Designing a minibinder against RecO

How does a small helical protein cover an oily patch while satisfying the charged and polar groups around it? That was the problem posed by this site on RecO, a DNA replication and repair protein from the Chryseobacterium group. None of the binders was made or assayed, and all structures and outcomes are predictions.

The target sequence was: MTQQAFLLSYIKYGDHDAVLHCFCKESGYTSFFAKGIYAPKNKKKAFLFPLSEIQMQVSDRKKSIQNVLKIEQTGKTGFTSDIRKNTILFFAADLLNQILRNENQNQEIYQEITIFLDHLKVDNFHSHLVLTFLLIKRLGLQPLFSDNQFLNPETGTFEALESHRDFGREVSAVWKFLLLSPDAYGIQMDRSMRQDFLNSVMIYLHYHLSDFREPKSLEVIKEIF

The starting binder was: MKKSSDDDDAEYKKAMKAASRLLDKLEKKYESSSSSSSSSSEDEAYAQQLATFLEHLKAAKKS

Co-folded model of the target and the binder:
């Protein structure tokens, strides 16, 4: 059985093994057991990188977790020399591992990740924020649009008065722009707005995604951006 | 604004320092906790994942 997937998480198990959490093109969020992938001689350890696109042959037998029989990197994503991109990939994988954990097959979400990676490849250093917004939309969690100015993150509605200090005029306008824009990746954000919008996204997800916790990698990405 | 190789080295150092700090924090946390805590297991798993990521970053810089 063949699976094509994005690697979201890789958890070492025992001395040489790992549990891989993946978003699969055909099966959605799925976990696999990779025996021996951390063994010293195993070259496949190089594929254990956030948002690596991989192709696997997996066991057909019914289990709580399928075994990886073969694994290859498909070459669409990979290790780069640009630390900013690598940090974004690390953060994005961390975030997607929570956002997508209950998602079954969804080719549109798989394509959204592909598009994000294409934008990151051409130096769009806010593309992970746009991806996160677009996934919020695809999951049906987006705010309800209205002509009111301020986003209330708790209700997911726009209101006439500011209800949350981190959702002021400028941040709320970014959310509204993204709701209406035919070209979300074309948005322009300076460093201050990227930081404020990132914070607002974490707050929004806290209210709307069950058991959401700020990714540990957030403190790394904040040091760079 | 143009980026130079000196700017790239500065950003690399910031990222490595931040990631290394996080790794140290997690390792101290799960090493100091009582065994069998689920929070300690999650921290250990994440620390190993982060260590693998740091190894890849170092390898990429050398090339």
């Amino acid at each position: 059985m063949t699976q094509q997937a994005f690697l979201l998480s890789y958890i070492k198990y025992g001395d040489h093994d790992a549990v891989l959490h993946c978003f699969c093109k055909e099966s959605g969020y799925t976990s696999f057991f990779a025996k021996g992938i951390y063994a010293p001689k195993n070259k496949k350890k190089a594929f254990l990188f956030p948002l690596s696109e991989i192709q696997m042959q997996v066991s057909d037998r019914k289990k709580s977790i399928q075994n990886v029989l073969k694994i290859e990197q498909t070459g669409k994503t990979g290790f780069t020399s640009d630390i900013r991109k690598n940090t974004i990939l690390f953060f994005a994988a961390d975030l997607l591992n929570q956002i997508l954990r209950n998602e079954n097959q969804n080719q549109e979400i798989y394509q959204e990740i592909t598009i994000f990676l294409d934008h990151l490849k051409v130096d769009n250093f806010h593309s992970h924020l746009v991806l996160t917004f677009l996934l919020i939309k695809r999951l049906g969690l987006q705010p309800l649009f209205s002509d009111n100015q301020f986003l209330n993150p708790e209700t997911g509605t726009f209101e006439a008065l500011e209800s949350h200090r981190d959702f002021g005029r400028e941040v709320s306008a970014v959310w509204k722009f993204l709701l209406l824009s035919p070209d979300a990746y074309g948005i322009q954000m300076d460093r201050s707005m990227r930081q404020d919008f990132l914070n607002s996204v974490m707050i929004y997800l806290h209210y709307h995604l069950s058991d959401f916790r700020e990714p540990k990698s957030l403190e790394v990405i904040k040091e760079i951006f | 604004m143009k980026k130079s190789s000196d700017d790239d080295d500065a950003e690399y150092k910031k990222a490595m320092k931040a990631a290394s700090r996080l790794l140290d924090k997690l390792e101290k946390k799960y090493e100091s906790s009582s065994s069998s805590s689920s929070s300690s297991s999650e921290d250990e798993a994440y620390a190993q994942q982060l260590a693998t990521f740091l190894e890849h970053l170092k390898a990429a810089k050398k090339s």

Each variant was built on the running best. Throughout, edited residues belong to the binder, and the partners they touched belong to RecO.

The first variant changed Ala15 to Met, Leu50 to Phe, His56 to Ile and Leu57 to Phe. Ala15 had rested against RecO's Ile83 and Ile224, Leu50 against Phe90, and Leu57 against Ile83 and Asn86, while His56 hydrogen-bonded to the Leu48 backbone. The variant ranked far lower and could not be placed reliably on the target. Enlarging three packed side chains at once may have overcrowded the interface.

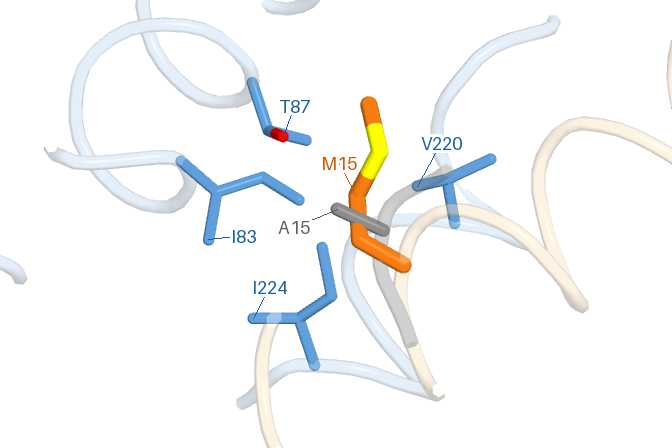
Ala15 to Met is shown near RecO's Ile83 and Ile224, with the old side chain gray, the new one orange and target residues blue. Throughout, dashed lines are the polar contacts of just the one model drawn; the discussion ignores those that don't recur across predictions.

Next came Ser39 to Asp, Gln48 to His, His56 to Gln and Leu57 to Thr, all in the second helix. Ser39 had no steady partner, Gln48 touched Lys12, His56 lay against Ala46, Phe49 and Phe79, and Leu57 met Ile83 and Asn86. Predicted binding was reduced. Gln56 kept only Phe79, Thr57 kept only Ile83, and the binder's Thr52 lost its hydrogen bond to Tyr38. Threonine, which suits helices poorly, may have contributed.

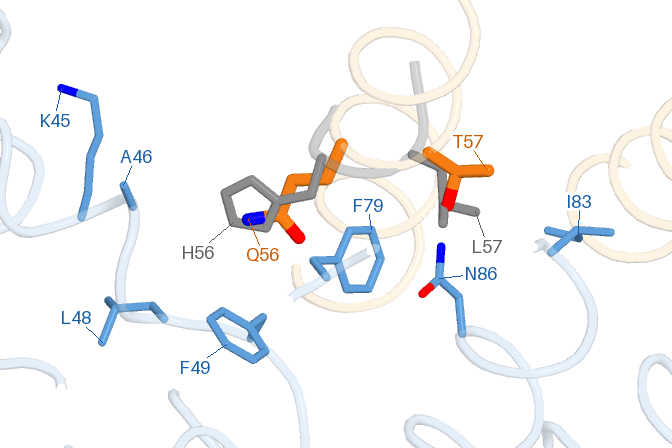
His56 to Gln and Leu57 to Thr are shown with RecO's Leu48, Phe79, Ile83 and Asn86.

Another variant combined Lys14 to Arg, Leu22 to Asp, Gln49 to His and Glu55 to Val. Lys14 and Glu55 had only grazed RecO, but Leu22 leaned on Lys216 and Glu219, and Gln49 hydrogen-bonded to Ser9 and the Tyr10 backbone. The calculation strongly disfavored it, finding no convincing binding geometry. Repulsion between Asp22 and RecO's Glu219 was one plausible cause.

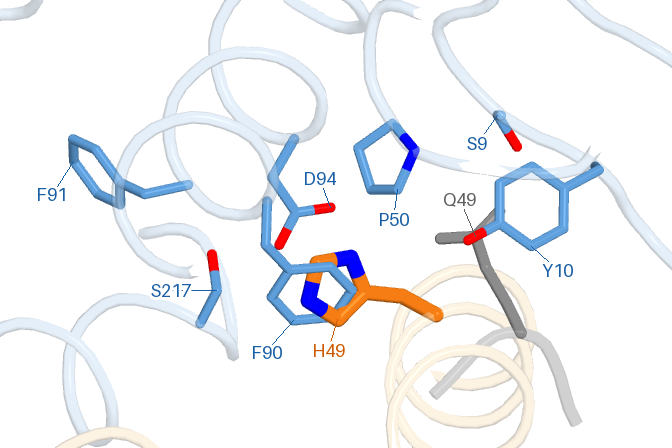
Gln49 to His is overlaid on the earlier pose, near RecO's Ser9, Tyr10 and Asp94.

Gln49 to Arg and Leu57 to Met then altered the residues facing Ser9 and Tyr10, and Ile83 and Asn86, respectively. This variant ranked higher and became the running best. Arg49 kept the Ser9 hydrogen bond and traded the backbone bond for a salt bridge to Asp94, while Met57 stayed on Ile83. Arginine's long reach and broad charged tip probably helped, though neither edit was tried alone.

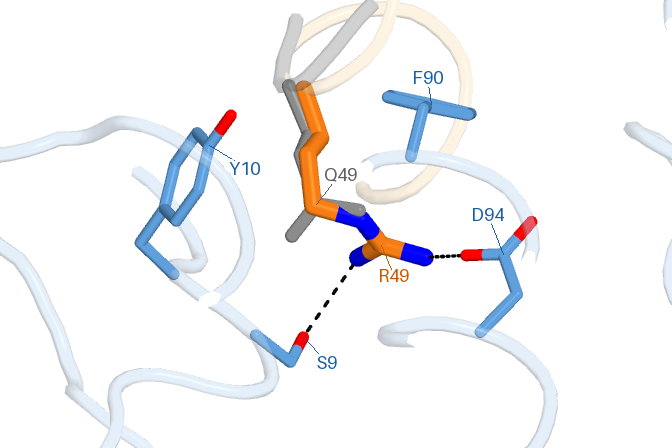
Gln49 to Arg is shown with RecO's Ser9, Tyr10, Phe90 and Asp94.

Met1 to Ser and Tyr30 to Arg replaced residues with no lasting target contact. The result was a poorer predicted binder. Neither new residue engaged RecO, yet the binder's Glu42 lost its salt bridge to Arg213, and His56 its backbone hydrogen bond. Contacts at the edited positions did not explain this.

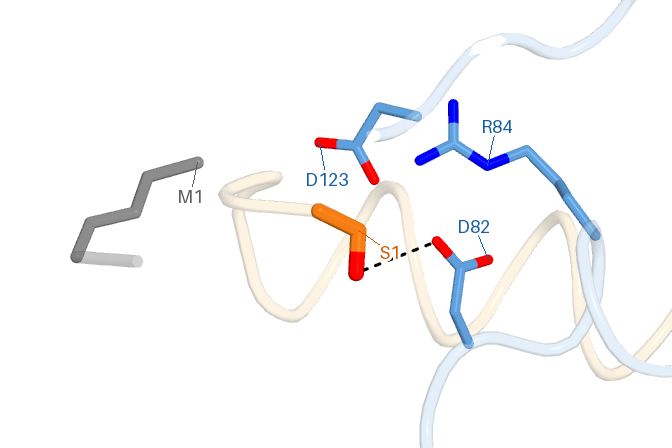
Met1 to Ser is shown with RecO's Asp82, Arg84 and Asp123, the old binder overlaid on the new pose.

The next edits were Lys14 to Pro, Asp43 to Thr, Tyr46 to Phe and His56 to Ala. Lys14 and Asp43 had brushed Glu223 and Lys216, respectively. Tyr46 hydrogen-bonded to Asp94 and the Ser217 backbone, and His56 to the Leu48 backbone. The variant was inferior by the score. Phe46 still lay against Phe90, but those hydrogen bonds vanished. The missing tyrosine hydroxyl and a proline within the first helix were both likely costs.

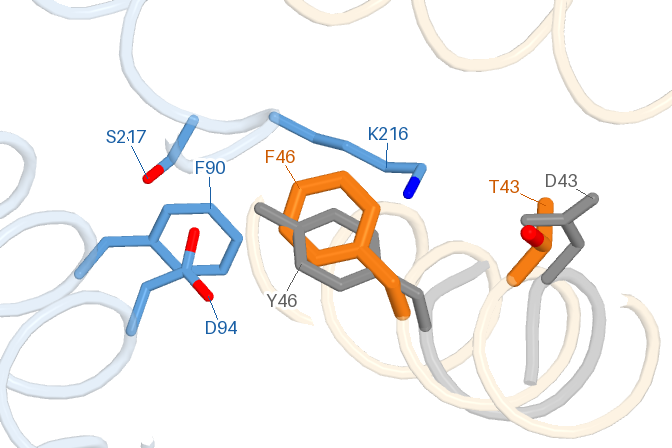
Tyr46 to Phe and Asp43 to Thr are shown with RecO's Phe90, Asp94, Lys216 and Ser217.

Glu11 to His and Gln48 to His changed one residue lightly touching Ile83, Arg84 and Ile224, and another resting on Lys12. Predicted binding was essentially unchanged, so neither was kept. His11 settled against Arg84 and His48 hydrogen-bonded to Tyr38, while the binder's Arg49 exchanged its salt bridge for a bond to the Tyr10 backbone. Gains and losses may have canceled.

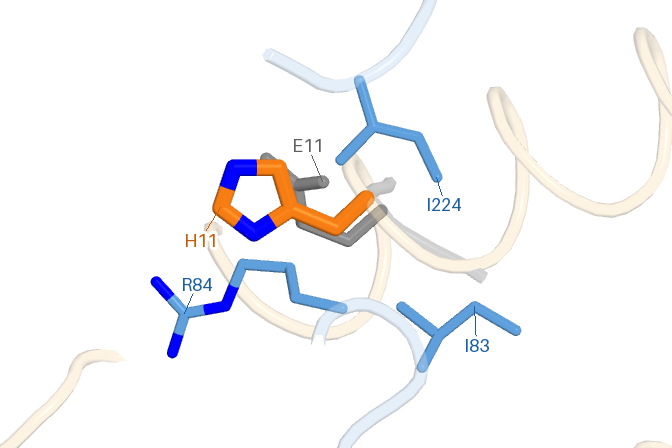
Glu11 to His is shown with RecO's Ile83, Arg84 and Ile224.

Glu11 to His returned alongside Ala19 to Leu, Ala45 to Asn and Met57 to Asn. Ala19 had scarcely reached Val220, while Ala45 touched Ile11 and Met57 touched Ile83. Predicted binding improved, and all four edits entered the running best. Leu19 spanned Ile83 and Val220, His11 hydrogen-bonded to Arg84, Asn57 added a hydrogen bond to Asn86, and Asn45 remained on Ile11. Filling a hydrophobic gap while pairing nearby polar groups probably helped, though the credit could not be divided.

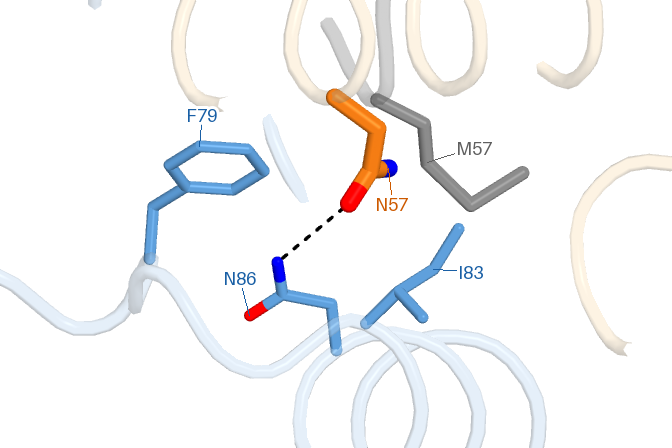
Met57 to Asn is shown with RecO's Phe79, Ile83 and Asn86.

On that design came Ala18 to Leu, Arg21 to Asn, Glu42 to Gln and Phe53 to Leu. Ala18 had touched Glu223, Arg21 formed a salt bridge with it, Glu42 grazed Arg213, and Phe53 nestled among Pro50, Asn86, Thr87 and Phe90. The ranking fell sharply. Leu53 reached only Phe49 and Phe90, Asn21 had no partner, and the binder's Tyr46 and Arg49 lost their polar links to Asp94. Removing the ring may have unseated the second helix, outweighing new contacts from Leu18 and Gln42.

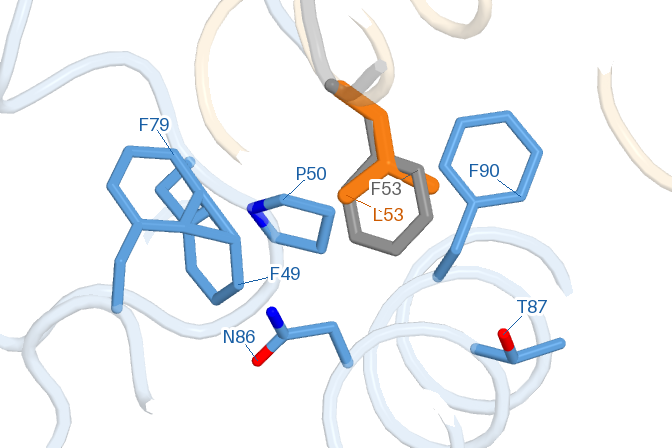
Phe53 to Leu is shown with RecO's Phe49, Pro50, Asn86, Thr87 and Phe90.

Lys14 to Ala, Leu19 to Tyr, Phe53 to Ala and His56 to Gln followed. Lys14 had touched Ile224, Leu19 bridged Ile83 and Val220, Phe53 sat beside Phe90, and His56 met Ala46 and Phe79. This was a far poorer predicted binder, with no dependable pose. A cavity left by the Phe53 ring was a likely contributor.

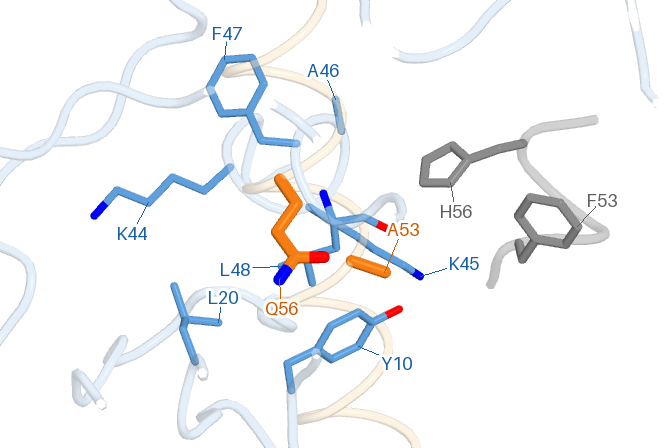
Phe53 to Ala and His56 to Gln are overlaid on the earlier pose, with RecO's Tyr10, Ala46 and Leu48.

Another variant carried Ala18 to Ile, Leu26 to Phe, Asn45 to Thr and Arg49 to Lys. The first three had touched Glu223, Lys216 and Ile11, respectively, while Arg49 linked Ser9 and Asp94. Predicted binding was greatly reduced. The first three positions kept their partners. Lys49 retained the salt bridge but lost Ser9, and the binder's Tyr46 let go of Asp94. Positive charge alone may not replace arginine's hydrogen-bonding geometry.

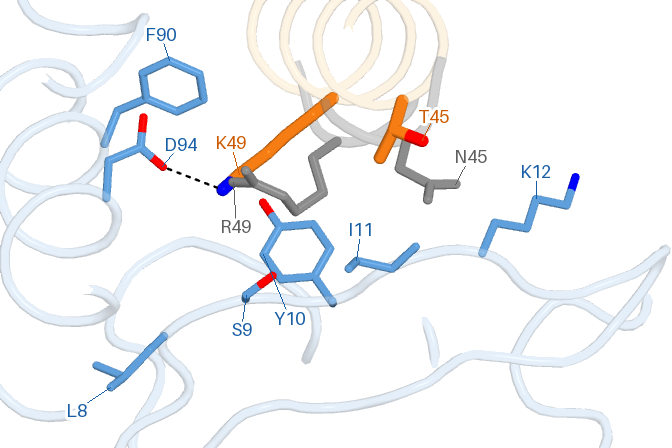
Arg49 to Lys and Asn45 to Thr are shown with RecO's Ser9, Tyr10, Ile11 and Asp94.

Arg49 to Lys was also combined with Met16 to Gln, Leu19 to Ser and Leu26 to Gln. These three first-helix residues had together covered Ile83, Val220 and Lys216. The variant ranked far lower, and its placement was uncertain. Making that oily face polar probably removed much of the reward for burying it, although Lys49 may have shared the blame.

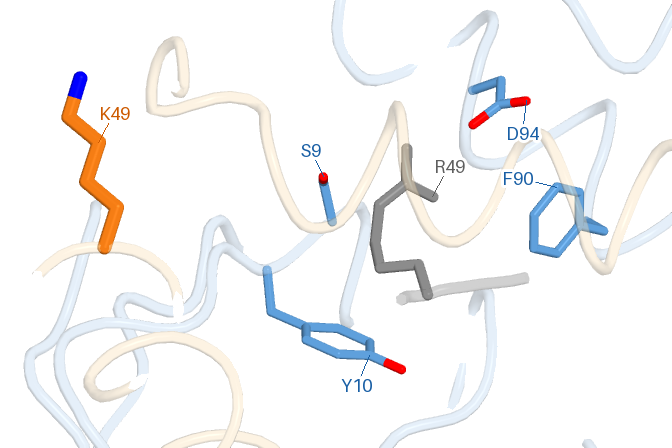
Arg49 to Lys is overlaid on the earlier pose, near RecO's Ser9, Tyr10, Phe90 and Asp94.

Arg21 to Lys and Gln48 to Met changed the partners of Glu223 and Lys12. The ranking held about level, and the running best stayed. Lys21 preserved the salt bridge and Met48 the packing, suggesting that both jobs could be done by more than one side chain.

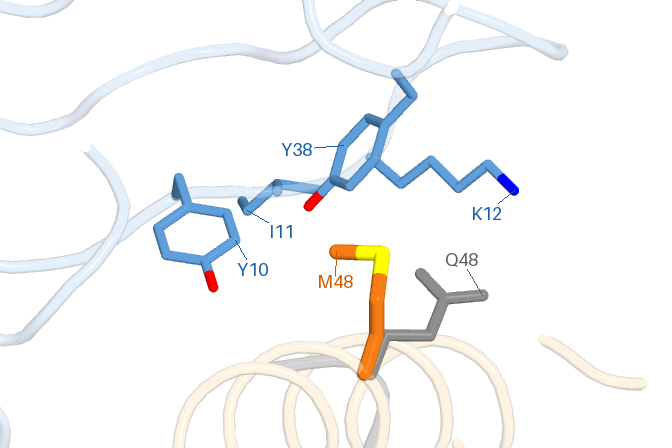
Gln48 to Met is shown with RecO's Tyr10, Lys12 and Tyr38.

Met1 to Ser and Lys61 to His altered the binder's ends, where neither residue steadily touched RecO. The calculation had no real preference, and the edits were dropped. The replacements also lacked partners, which probably explained the indifference.

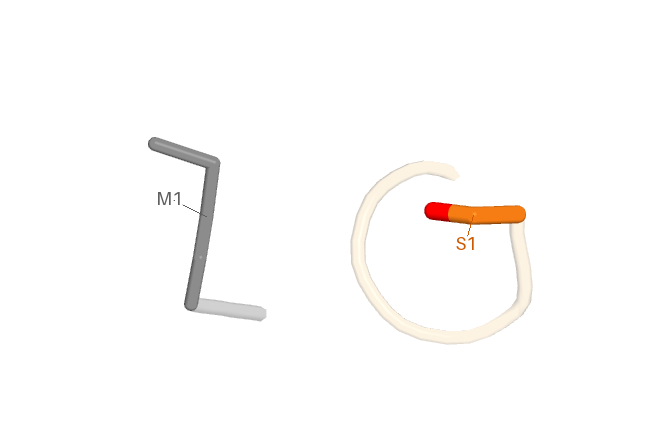
Met1 to Ser is shown with the old binder overlaid on the new pose and no target residue close enough to draw.

Then came Tyr12 to Phe, Ala15 to Asn, Asp43 to Val and Gln48 to Glu. Tyr12 had touched Ile83, Ala15 met Ile83 and Ile224, Asp43 paired with Lys216, and Gln48 lay on Lys12. By the score, the variant was far inferior. Val43 hardly reached Lys216, and the first helix lost its salt bridges to Glu219 and Glu223 and its hydrogen bond to Arg84. Wedging polar Asn15 between two isoleucines may have shifted that helix.

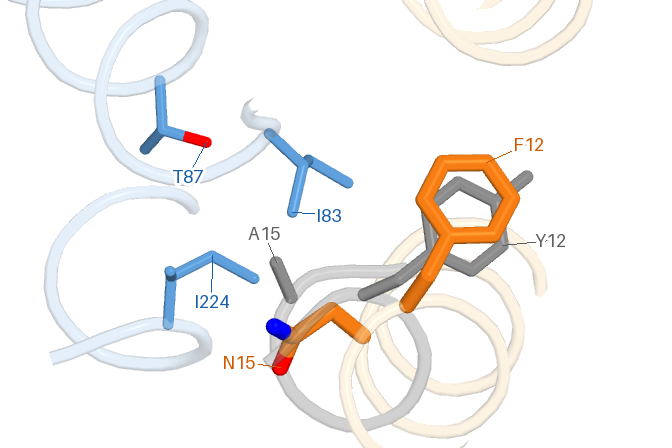
Ala15 to Asn and Tyr12 to Phe are shown with RecO's Ile83, Thr87 and Ile224.

Leu19 to Phe and His56 to Ser replaced the residue spanning Ile83 and Val220 and the one bonded to the Leu48 backbone. Predicted binding was about the same, and neither edit was retained. Phe19 left Ile83 to lie against Thr87, Phe90 and Val220, while Ser56 touched only Phe79. Either both edits were tolerated, or new packing offset the lost contacts.

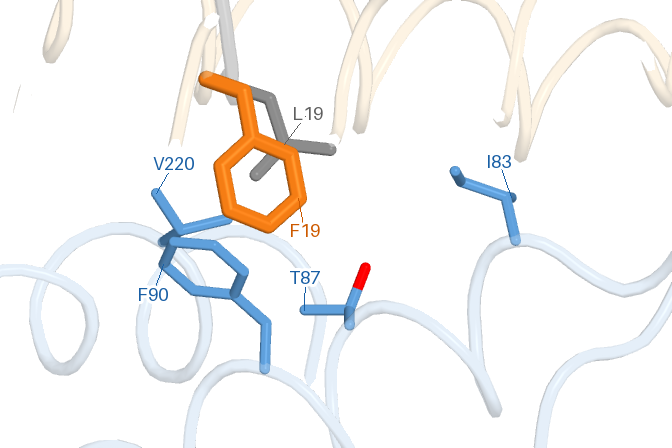
Leu19 to Phe is shown with RecO's Ile83, Thr87, Phe90 and Val220.

Gln48 to His and His56 to Gln revisited the residues lying on Lys12 and on Ala46 and Phe79. The variant ranked about even with the running best and did not replace it. His48 added a hydrogen bond to Tyr38, while Gln56 touched Phe49 and Phe79 without the backbone bond, perhaps an even trade.

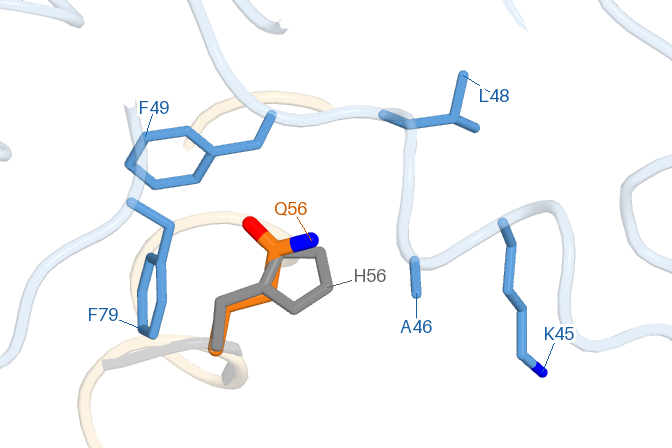
His56 to Gln is shown with RecO's Ala46, Leu48, Phe49 and Phe79.

Glu44 to Lys and Ala60 to Leu changed one residue without a steady partner and one resting on Phe79. This variant was neither favored nor disfavored, and was set aside. Lys44 remained unpaired, and Leu60 touched Phe79 while the binder's His56 lost it, so the added bulk apparently just redistributed the packing.

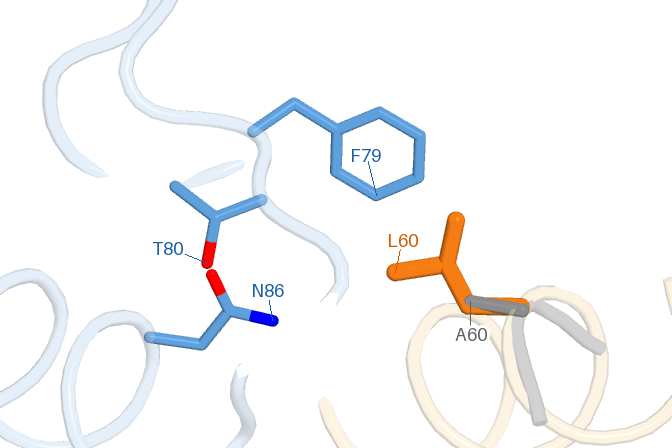
Ala60 to Leu is shown with RecO's Phe79, Thr80 and Asn86.

The best design overall was therefore the eighth variant, carrying Glu11 to His, Ala19 to Leu, Ala45 to Asn, Gln49 to Arg and Leu57 to Asn, the last by way of methionine. It ranked far higher than the start, and its interface was predicted with confidence.

Its sequence was: MKKSSDDDDAHYKKAMKALSRLLDKLEKKYESSSSSSSSSSEDENYAQRLATFLEHNKAAKKS

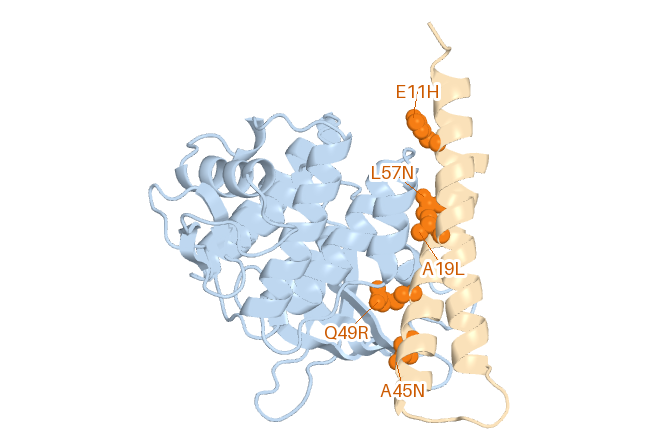
The final complex is shown with RecO pale blue, the binder pale orange and side chains that differ from the start as orange spheres.

So what did this target want? On the binder's first helix, the predictions favored a hydrophobic face against RecO's Ile83, Val220 and Ile224, with a small alanine at position 15 and leucine or phenylalanine at 19. Beside that face, the binder's Arg21 and Lys25 met RecO's Glu223 and Glu219, and lysine also served at 21.

On the second helix, they favored Phe53 against RecO's Phe90, Tyr46 with its hydroxyl on Asp94, and Arg49 reaching both Ser9 and Asp94. The binder's Asn57 supplied a polar partner for Asn86, while positions 48, 56 and 60 accepted some variety.

The calculation disfavored variants that shrank Phe53, removed the Tyr46 hydroxyl, put lysine or histidine at 49, enlarged Ala15, or made the first helix's oily face polar. Because those edits always came with others, each warning remains an inference about predicted binding.